Side-chain preferences of a nanobody directed at 8-oxo-dGTP diphosphatase

A methionine on a helix, lying near an accessible stretch of β-strand, marks the site examined here on the 8-oxo-dGTP diphosphatase of Planctomycetia. All structures are computed, as is every judgement of whether a mutation strengthens, weakens or preserves binding; nothing is measured.

Target sequence: MTPAEIAIAVVEHKGHFLVGERAAGAPLAGHREFPGGKVRSDESPALAAERECWEETGIRVRAQRELLVVEHDYPHGAVRLRFFKCQLASDDPPCAPFQWIERRQLATLRFPEANRAILNMLAADEHS

Starting nanobody: EVQLVESGGGLVQAGGSLRLSCVASGIISSNFAYAWYRQPPGNERDWVATISDSSTLLADSVKGRFTVSRDNAKNTLYLQMNSLEPEDTATYYCWDVNRNIWGQGTLVTVSS

Predicted starting complex, target first:
Amino acid sequence: MTPAEIAIAVVEHKGHFLVGERAAGAPLAGHREFPGGKVRSDESPALAAERECWEETGIRVRAQRELLVVEHDYPHGAVRLRFFKCQLASDDPPCAPFQWIERRQLATLRFPEANRAILNMLAADEHS
Amino acid sequence: EVQLVESGGGLVQAGGSLRLSCVASGIISSNFAYAWYRQPPGNERDWVATISDSSTLLADSVKGRFTVSRDNAKNTLYLQMNSLEPEDTATYYCWDVNRNIWGQGTLVTVSS
Repeated sequence: MTPAEIAIAVVEHKGHFLVGERAAGAPLAGHREFPGGKVRSDESPALAAERECWEETGIRVRAQRELLVVEHDYPHGAVRLRFFKCQLASDDPPCAPFQWIERRQLATLRFPEANRAILNMLAADEHS
Repeated sequence: EVQLVESGGGLVQAGGSLRLSCVASGIISSNFAYAWYRQPPGNERDWVATISDSSTLLADSVKGRFTVSRDNAKNTLYLQMNSLEPEDTATYYCWDVNRNIWGQGTLVTVSS
């Protein structure tokens, strides 16, 4: 059995990233998150990132390329996290709790441990 | 000071093979993840492969042609590239995911 696949939309616009907050009552409540969710059996991970972004945030995007793929171990099993660079496809404002967060502010926010690698990458991009 | 140094790049004809090395100045930790990226001329840096203590992951574009490995005794990561195509032309970088350290890159040019 393969690990569950999670597709994550990393949406950057003018130096800001689309970031939300996990709801009260959810695991890791109060932690920040990128839009994303489980890949369905009949869709590509790229399409899942686009779909999840729209469903959760109201923002339409197009997935451009994979930024990072890692596996993360949870007590219930491993998941494969696929992070896609996404470009805005519309001017719609994001739905709460999602908002645009400046690149440098990402380091000040609390994210789940599974996001450490992507956050490291996004911080390094400031200097390349 | 921890550094990563890539080597093994060069000019190769399409269909050929190269093995890239990434030598760490410090000890490679079995608990850490390491990755290979490539940046084609005039383009953004693309993910190629991730290696951890439990798995290896490869981009769809290189599956079946590339493999990734490590030799902890030599503090070295490898990227074996077979059946090379002109679209594989890029500067290849290794990345220590946990320490957030990038190498300086090694150029691979694949001629038709």

Numbering runs sequentially along each chain and follows no antibody scheme. Residues belong to the binder unless assigned to the target.

In the starting model, target Met121 meets framework Tyr37 and CDR3 Trp95, while Val97 and Asn100 lie against the same helix. Along the target strand, Tyr37 and Thr50 form hydrogen bonds to the backbone, and Trp47 and Leu57 supply packing. Glu44 forms salt bridges with target Arg65 and Lys85, and Asp46 also pairs with that arginine. Each step mutates the best design so far, called the template, and is compared with it.

Step 1. With Val97Tyr in place, the binder appears to underperform the template by a wide margin. Val97, in CDR3, rests against target Ala117 and hydrogen-bonds through its backbone to target Asn120. The variant has no reliable predicted placement, so its contacts are unknown. A phenol ring may simply be too large for the space beside the helix. Valine stays.

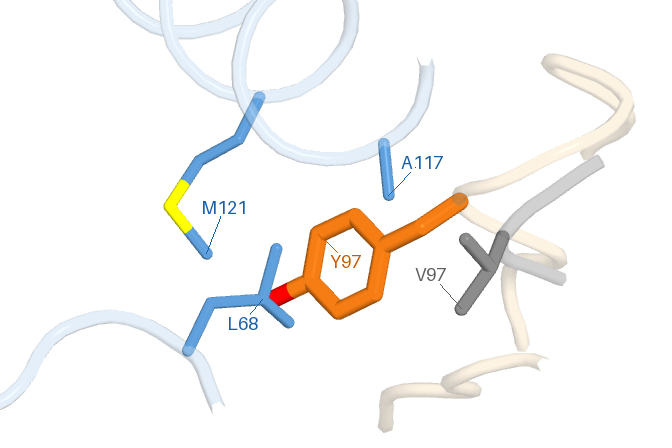
Val97Tyr, with the old side chain in gray, the new one in orange, and target Leu68, Ala117 and Met121 in blue. These views use one predicted model apiece and draw its polar contacts as dashes; the text follows the consensus of the predictions, so the two can differ.

Step 2. Trp95Val + Val97Ser is likely a major setback. In the template, Trp95 covers target Asn120 and Met121, and Val97 continues this CDR3 surface to target Ala117. Both replacements remove nonpolar bulk, which plausibly explains why no dependable complex emerges. Their separate effects cannot be distinguished, and neither is kept.

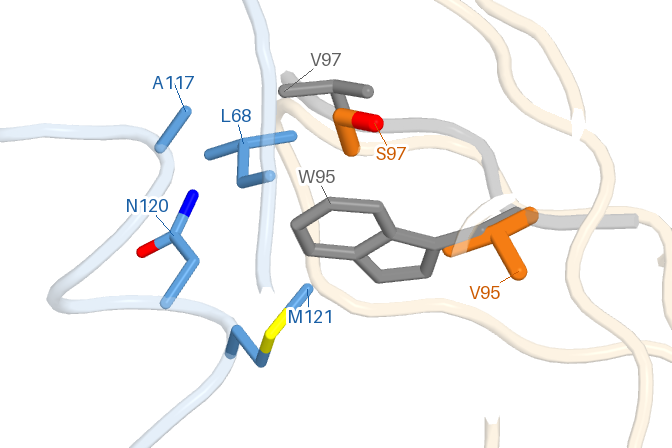
Trp95Val + Val97Ser, overlaid on the template's pose, with target Leu68, Ala117, Asn120 and Met121.

Step 3. For the Asn100Leu variant, predicted affinity falls steeply relative to the template. Asn100, in CDR3, lies against target Asn120 and forms a hydrogen bond to its backbone. Leucine is of broadly similar shape but has no polar group, and the variant cannot be placed with confidence. Either the lost bond or the added hydrophobic bulk could be responsible. The template is unchanged.

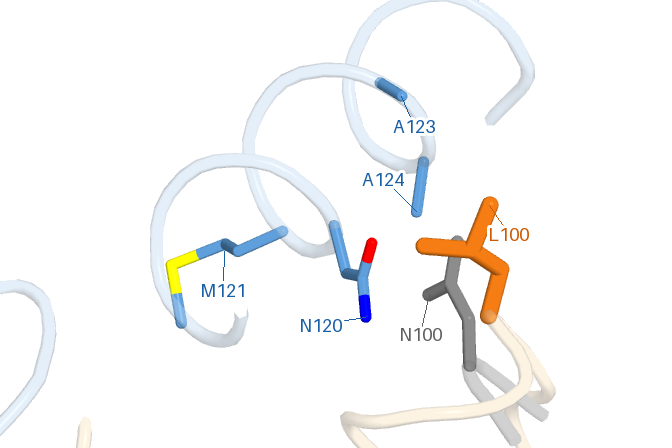
Asn100Leu beside target Asn120, Met121, Ala123 and Ala124.

Step 4. The computed affinity for Asn100Thr is essentially unaltered. Threonine gives up the contacts with target Asn120 and only grazes target Ala124. Elsewhere, Trp47, Trp95 and Trp102 gain packing against target Glu66, Ala124 and Met121 respectively, and Lys63 is no longer near the like charge of target Arg82. The hydrogen bond thus seems dispensable, perhaps because these shifts compensate, and leucine's difficulty may lie in its size or hydrophobicity. With no advantage to threonine, Asn100 remains.

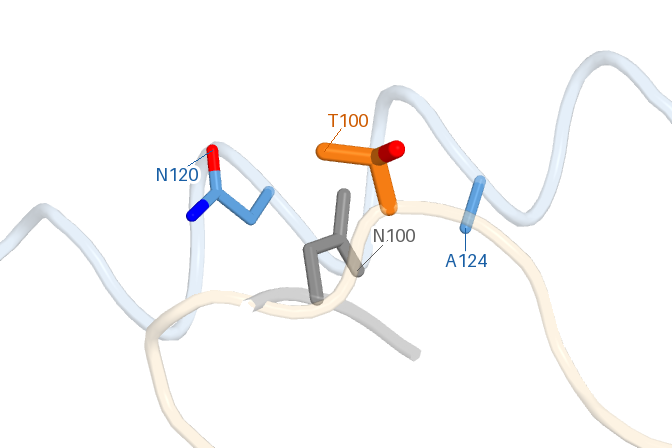
Asn100Thr with target Asn120 and Ala124.

Step 5. The binder bearing Ser55Ala + Asn100Asp is predicted to hold the target far less well than the template does. Ser55, in CDR2, only brushes target Glu71, and alanine removes its hydroxyl. Aspartate keeps the shape of Asn100 but replaces a hydrogen-bond donor with a negative charge, which may sit poorly beside the backbone of target Asn120. No credible complex is available to test this reading, and the pair is discarded.

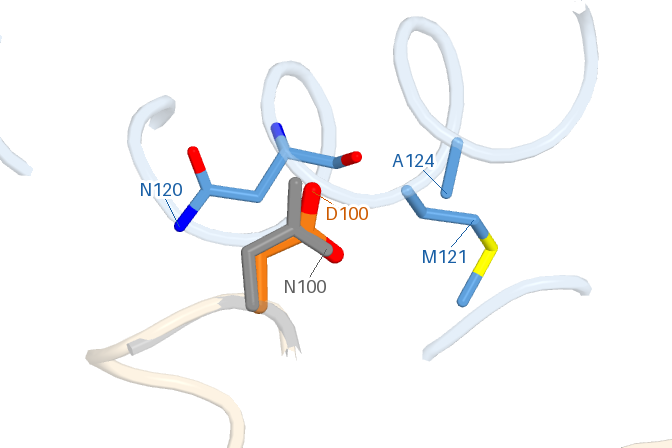
Asn100Asp, overlaid on the template's pose, with target Asn120, Met121 and Ala124.

Step 6. With Leu57Lys + Val97Ala + Asn98Arg + Asn100Arg in place, the binder appears to fall far short of the template. Leu57, in CDR2, spans target Val69, Val70, Glu71 and Arg80, whereas Asn98 has only a glancing contact with target Asn120. The set adds three long cationic side chains and trims the one facing target Ala117. Packing at both strand and helix may suffer, but the binding mode is unresolved and no single cause can be assigned. All four are dropped.

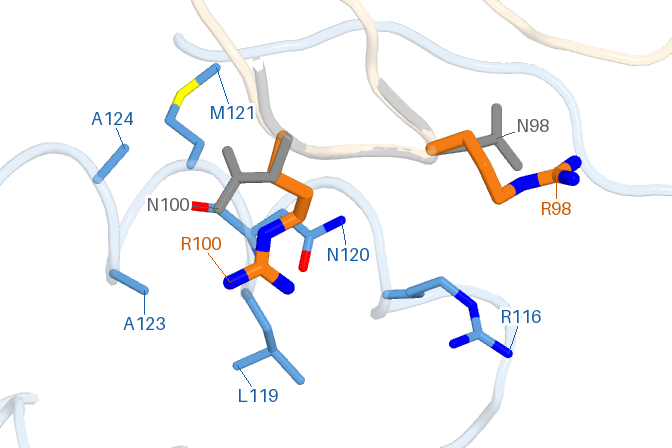
Asn98Arg + Asn100Arg, overlaid on the template's pose, near target Arg116, Asn120, Met121 and Ala124.

Step 7. Leu57Arg is likely a severe setback. Arginine could in principle pair with target Glu71, yet the variant finds no well-defined position on the target. The leucine it replaces also touches target Val69, Val70 and Arg80, so the probable cost is a loss of nonpolar packing together with repulsion between arginines. Leu57 is retained.

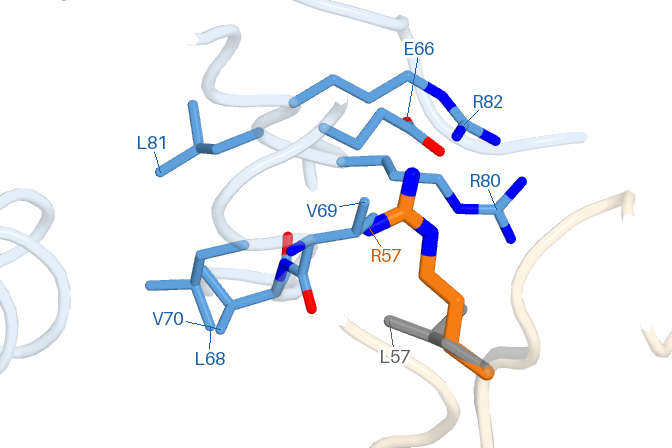
Leu57Arg, overlaid on the template's pose, near target Val69, Val70, Arg80 and Arg82.

Step 8. For the Thr50Tyr + Leu57Lys + Val97His + Asn98Gly variant, modelled affinity drops sharply. Thr50, in CDR2, hydrogen-bonds to the backbone of target Val69, and tyrosine would carry its hydroxyl much farther out. The set also makes two nonpolar contact residues polar and adds a flexible glycine to CDR3. Any of these might account for the absence of a trustworthy complex, and none is carried forward.

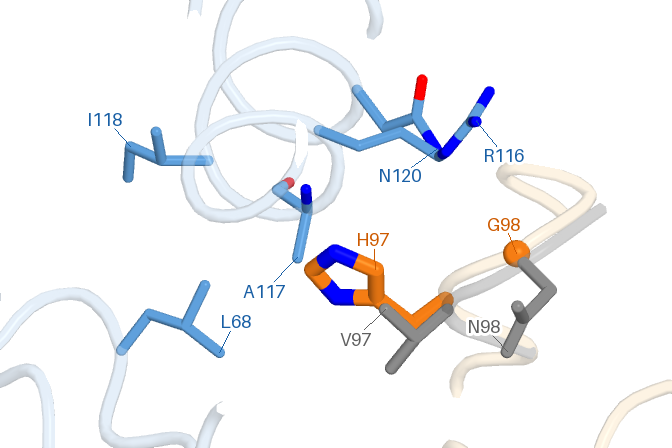
Val97His + Asn98Gly, overlaid on the template's pose, near target Leu68, Arg116, Ala117 and Asn120.

Step 9. The expected affinity for Ala33Phe + Leu57Asn is heavily compromised. Ala33, in CDR1, has no persistent target contact, although a phenyl ring there could crowd neighbouring loops. Asparagine at position 57 would offer an amide to target Val69 and Val70, which previously met a hydrocarbon. The variant's placement is too uncertain to decide between these explanations, and the template stands.

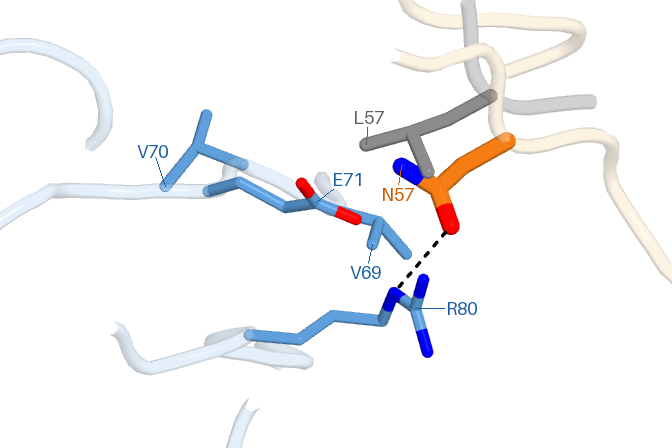
Leu57Asn with target Val69, Val70, Glu71 and Arg80.

Step 10. The binder bearing Ser52Thr + Thr56Ile is predicted to stick to the target better than the template. Neither CDR2 position touches the target consistently, before or after mutation, so the contacts do not explain the gain. The slightly larger, β-branched side chains might steady the loop, but this is conjecture. Both mutations enter the template.

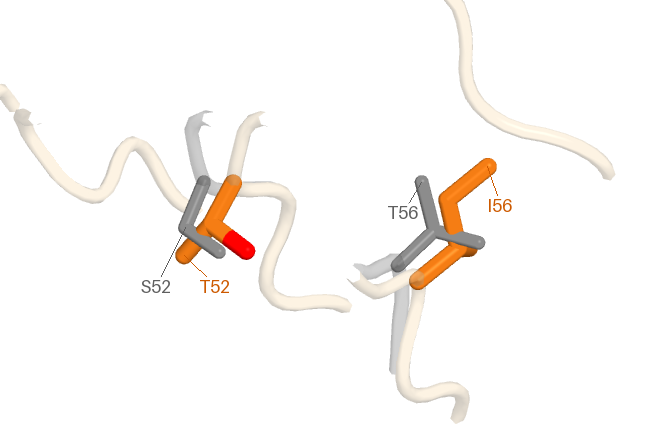
Ser52Thr + Thr56Ile, with no target residue near enough to be drawn.

Step 11. With Thr50Tyr + Ser55Asn in place, the binder appears to perform much worse than the new template. Tyrosine again displaces the short side chain that bonds to the backbone of target Val69, while asparagine enlarges a residue at the fringe of target Glu71. No reliable arrangement is obtained. The overlap with step 8 casts suspicion on Thr50Tyr without isolating it, and both mutations are set aside.

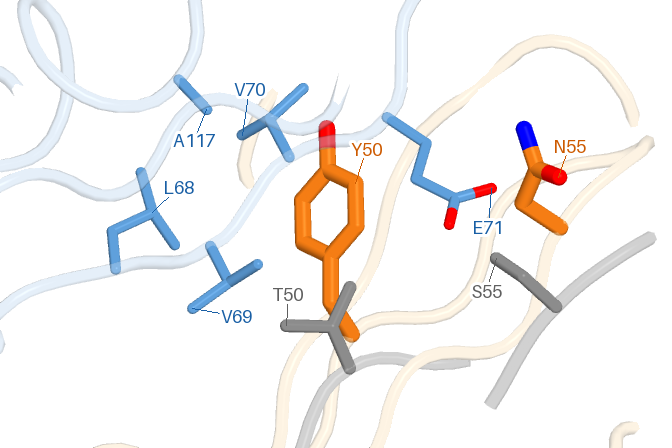
Thr50Tyr + Ser55Asn with target Leu68, Val69, Val70, Glu71 and Ala117.

Step 12. Ser55Val + Leu57Ile is likely a large setback. Isoleucine preserves the hydrophobicity of Leu57 but branches closer to the backbone, which may spoil the fit over target Val69 and Val70. Valine removes a hydroxyl near the carboxylate of target Glu71. The complex is poorly defined, either mutation could be the cause, and neither is adopted.

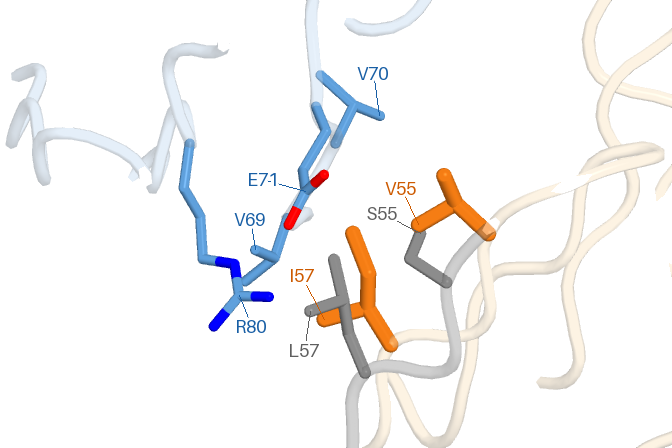
Ser55Val + Leu57Ile beside target Val69, Val70, Glu71 and Arg80.

Step 13. For the Thr50Leu + Asn98Arg variant, predicted affinity falls far below that of the template. A leucine side chain cannot reproduce the hydrogen bond from Thr50 to target Val69. Arginine replaces a marginal contact with target Asn120 and may bring positive charge toward target Arg116. Without a secure model of the complex, both explanations remain inferences. The template is kept.

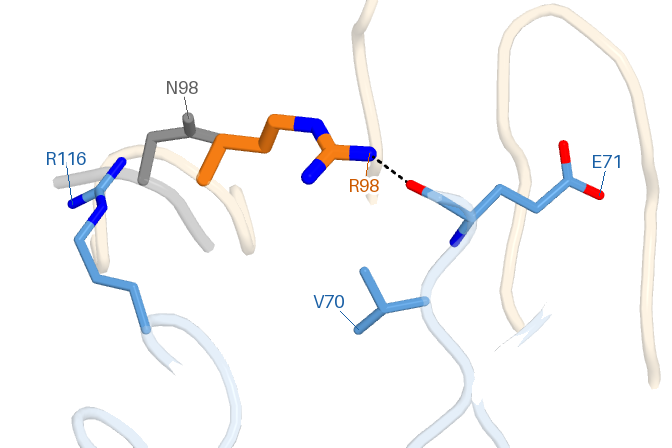
Asn98Arg with target Val70, Glu71 and Arg116.

Step 14. The computed affinity for Asp53Arg + Leu58Tyr + Asn98Leu + Arg99Thr is severely compromised. Of these CDR2 and CDR3 residues, only Asn98 reaches the target in the template, and it merely skims target Asn120. The original contacts therefore offer little explanation, and the variant yields none that can be trusted. An indirect effect on loop conformation is possible. The set is rejected.

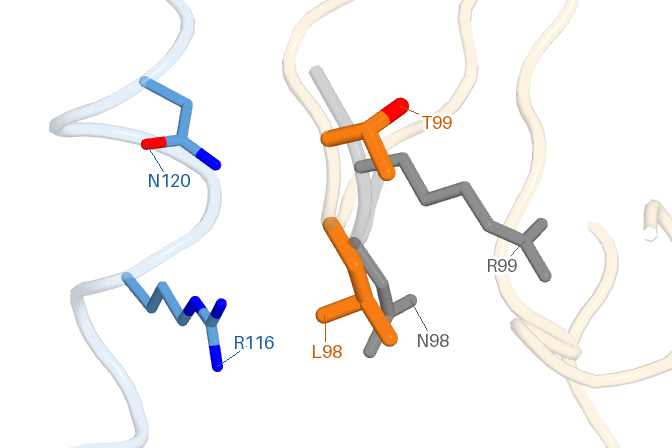
Asn98Leu + Arg99Thr near target Arg116 and Asn120.

Step 15. The binder bearing Thr50Phe is expected to hold the target much more weakly than the template. Position 50 changes alone here, and this is enough to leave the binding mode undetermined. Phenylalanine removes the hydroxyl that can bond to the backbone of target Val69 and adds a bulky ring. Together with the tyrosine and leucine variants, this suggests that the strand needs a small polar partner. Thr50 stays.

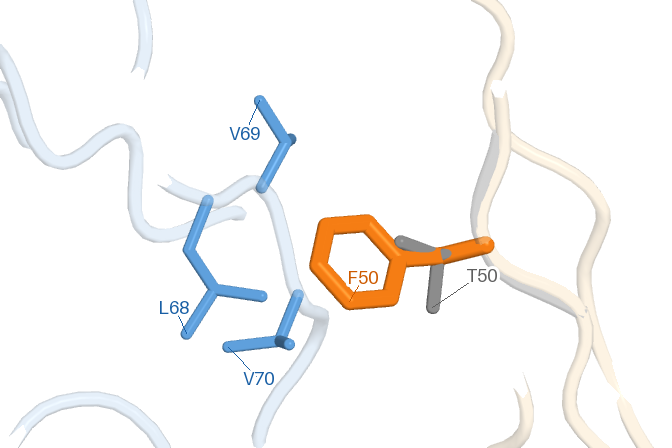
Thr50Phe, overlaid on the template's pose, with target Leu68, Val69 and Val70.

Step 16. With Val97Gln in place, the binder appears to lag far behind the template. The hydrogen bond to target Asn120 uses the binder's backbone and could in principle survive, yet no convincing complex is predicted. The likelier difficulty is a long polar side chain where compact valine meets target Ala117, consistent with the poor showing of tyrosine in step 1. The mutation is dropped.

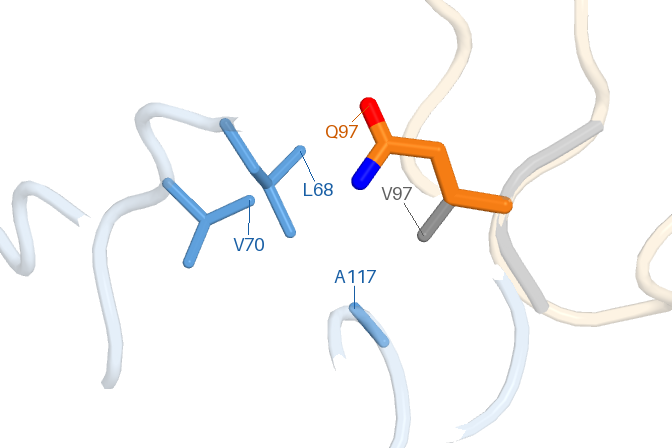
Val97Gln, overlaid on the template's pose, with target Leu68, Val70 and Ala117.

Step 17. Leu57Phe is likely a serious setback. Phenylalanine keeps the nonpolar character of the residue lying across target Val69, Val70, Glu71 and Arg80, but is larger, flatter and more rigid. The variant cannot be positioned with any assurance, which suggests that this template accommodates the ring poorly. Leucine is carried into the next step.

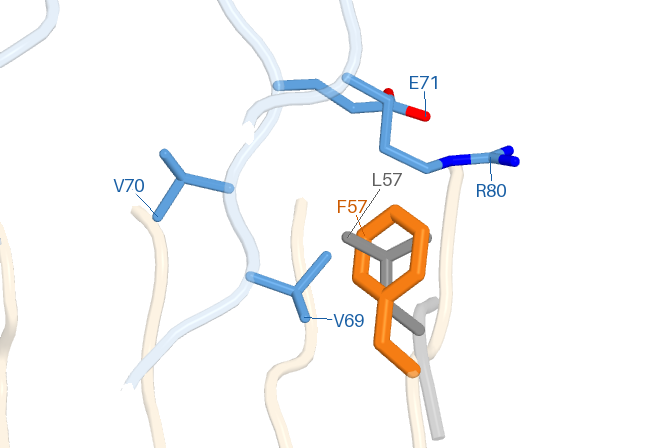
Leu57Phe with target Val69, Val70, Glu71 and Arg80.

Step 18. For the Ser29Pro + Asp53Ser + Val97Ile + Arg99Glu variant, predicted affinity rises relative to the template. Ile97 preserves both the packing against target Ala117 and the backbone hydrogen bond to target Asn120, and Tyr37 gains packing against target Leu67. Isoleucine, like valine, is β-branched and nonpolar, which may be why it fits. The other three positions, one in each CDR, make no lasting target contact in either form. No mutation can be credited alone, and all four join the template.

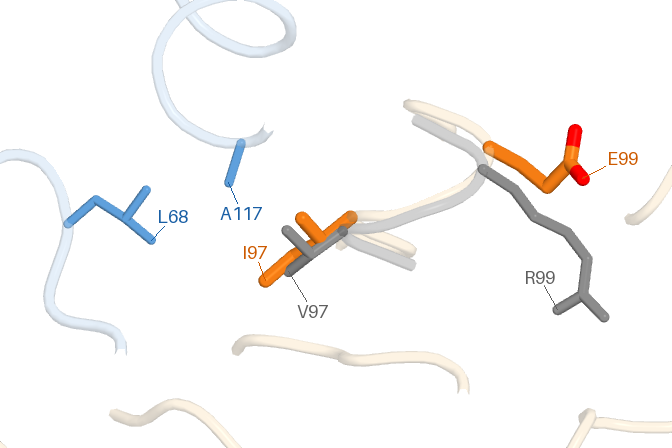
Val97Ile + Arg99Glu with target Leu68 and Ala117.

Step 19. The modelled affinity for Leu57Phe, now made on the updated template, is improved. The ring lies against target Val69, Glu71 and Arg80, though it lacks leucine's contact with target Val70. Trp47 and Thr50 gain packing against target Leu67 and Val69 respectively, and Thr52 gains a hydrogen bond to target Glu71. In exchange, Tyr37 loses its packing with target Leu67, and target Arg65 loses its packing with Glu44 and its hydrogen bond to the backbone of Arg45. The contrast with step 17 suggests that one or more mutations from step 18 allow a slightly different seating that admits the ring. Phe57 is kept.

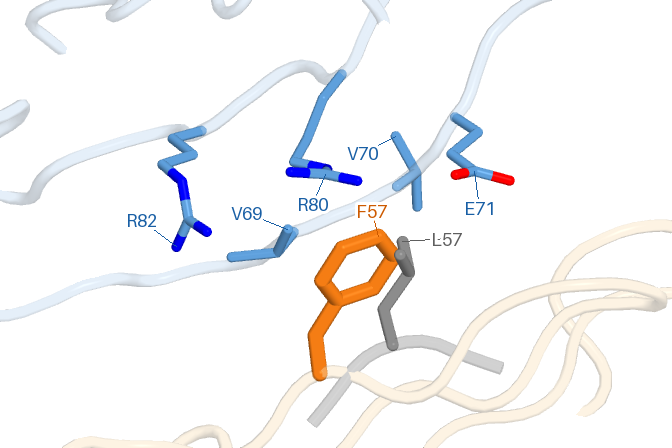
Leu57Phe with target Val69, Val70, Glu71, Arg80 and Arg82.

The best design overall carries Ser29Pro + Ser52Thr + Asp53Ser + Thr56Ile + Leu57Phe + Val97Ile + Arg99Glu. It is predicted to bind far better than the starting nanobody, and its interface is modelled with confidence.

Final sequence: EVQLVESGGGLVQAGGSLRLSCVASGIIPSNFAYAWYRQPPGNERDWVATITSSSIFLADSVKGRFTVSRDNAKNTLYLQMNSLEPEDTATYYCWDINENIWGQGTLVTVSS

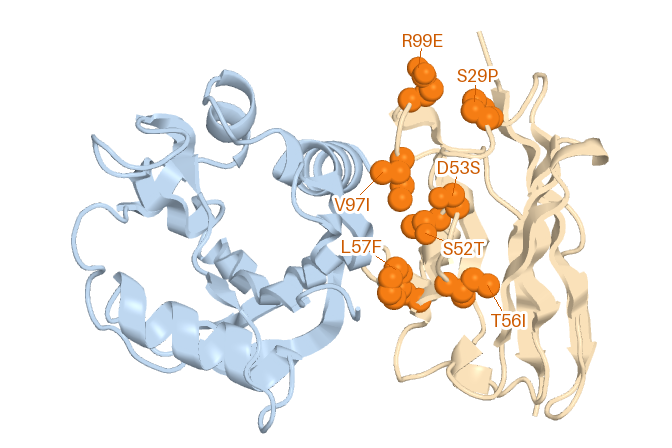
The whole final complex, with the target in pale blue, the binder in pale orange, and side chains that differ from the start as orange spheres.

The predictions favour a binder that engages the target's strand and helix together. Along the strand, Tyr37 bonds to the backbone of target Leu67, Trp47 covers target Glu66 through Val69, and acidic residues at positions 44 and 46 pair with target Arg65; these framework residues are never varied, so their importance is inferred from contacts alone. Position 50 favours a small hydrogen-bonding threonine against target Val69, and the hydroxyl-bearing Thr52, Ser54 and Ser55 all bond to target Glu71 in the final model. Position 57 favours a nonpolar side chain, either leucine or phenylalanine depending on the surrounding sequence.

At the helix, the favoured arrangement places aromatic Tyr37 and Trp95 against target Met121, with Trp102 against target Ala124. Position 97 fares best as valine or isoleucine, although it is not among the steady contacts of the final model, where Trp95 covers target Ala117. Position 100 accepts a small, neutral, polar residue, either asparagine or threonine.

The predictions disfavour a bulky residue at position 50, arginine at 57, tyrosine or glutamine at 97, and leucine at 100. Shrinking Trp95, replacing Ser55, charging position 100, or placing lysine, asparagine or isoleucine at 57 also accompanies large predicted losses, but only in combinations that leave the individual cause open.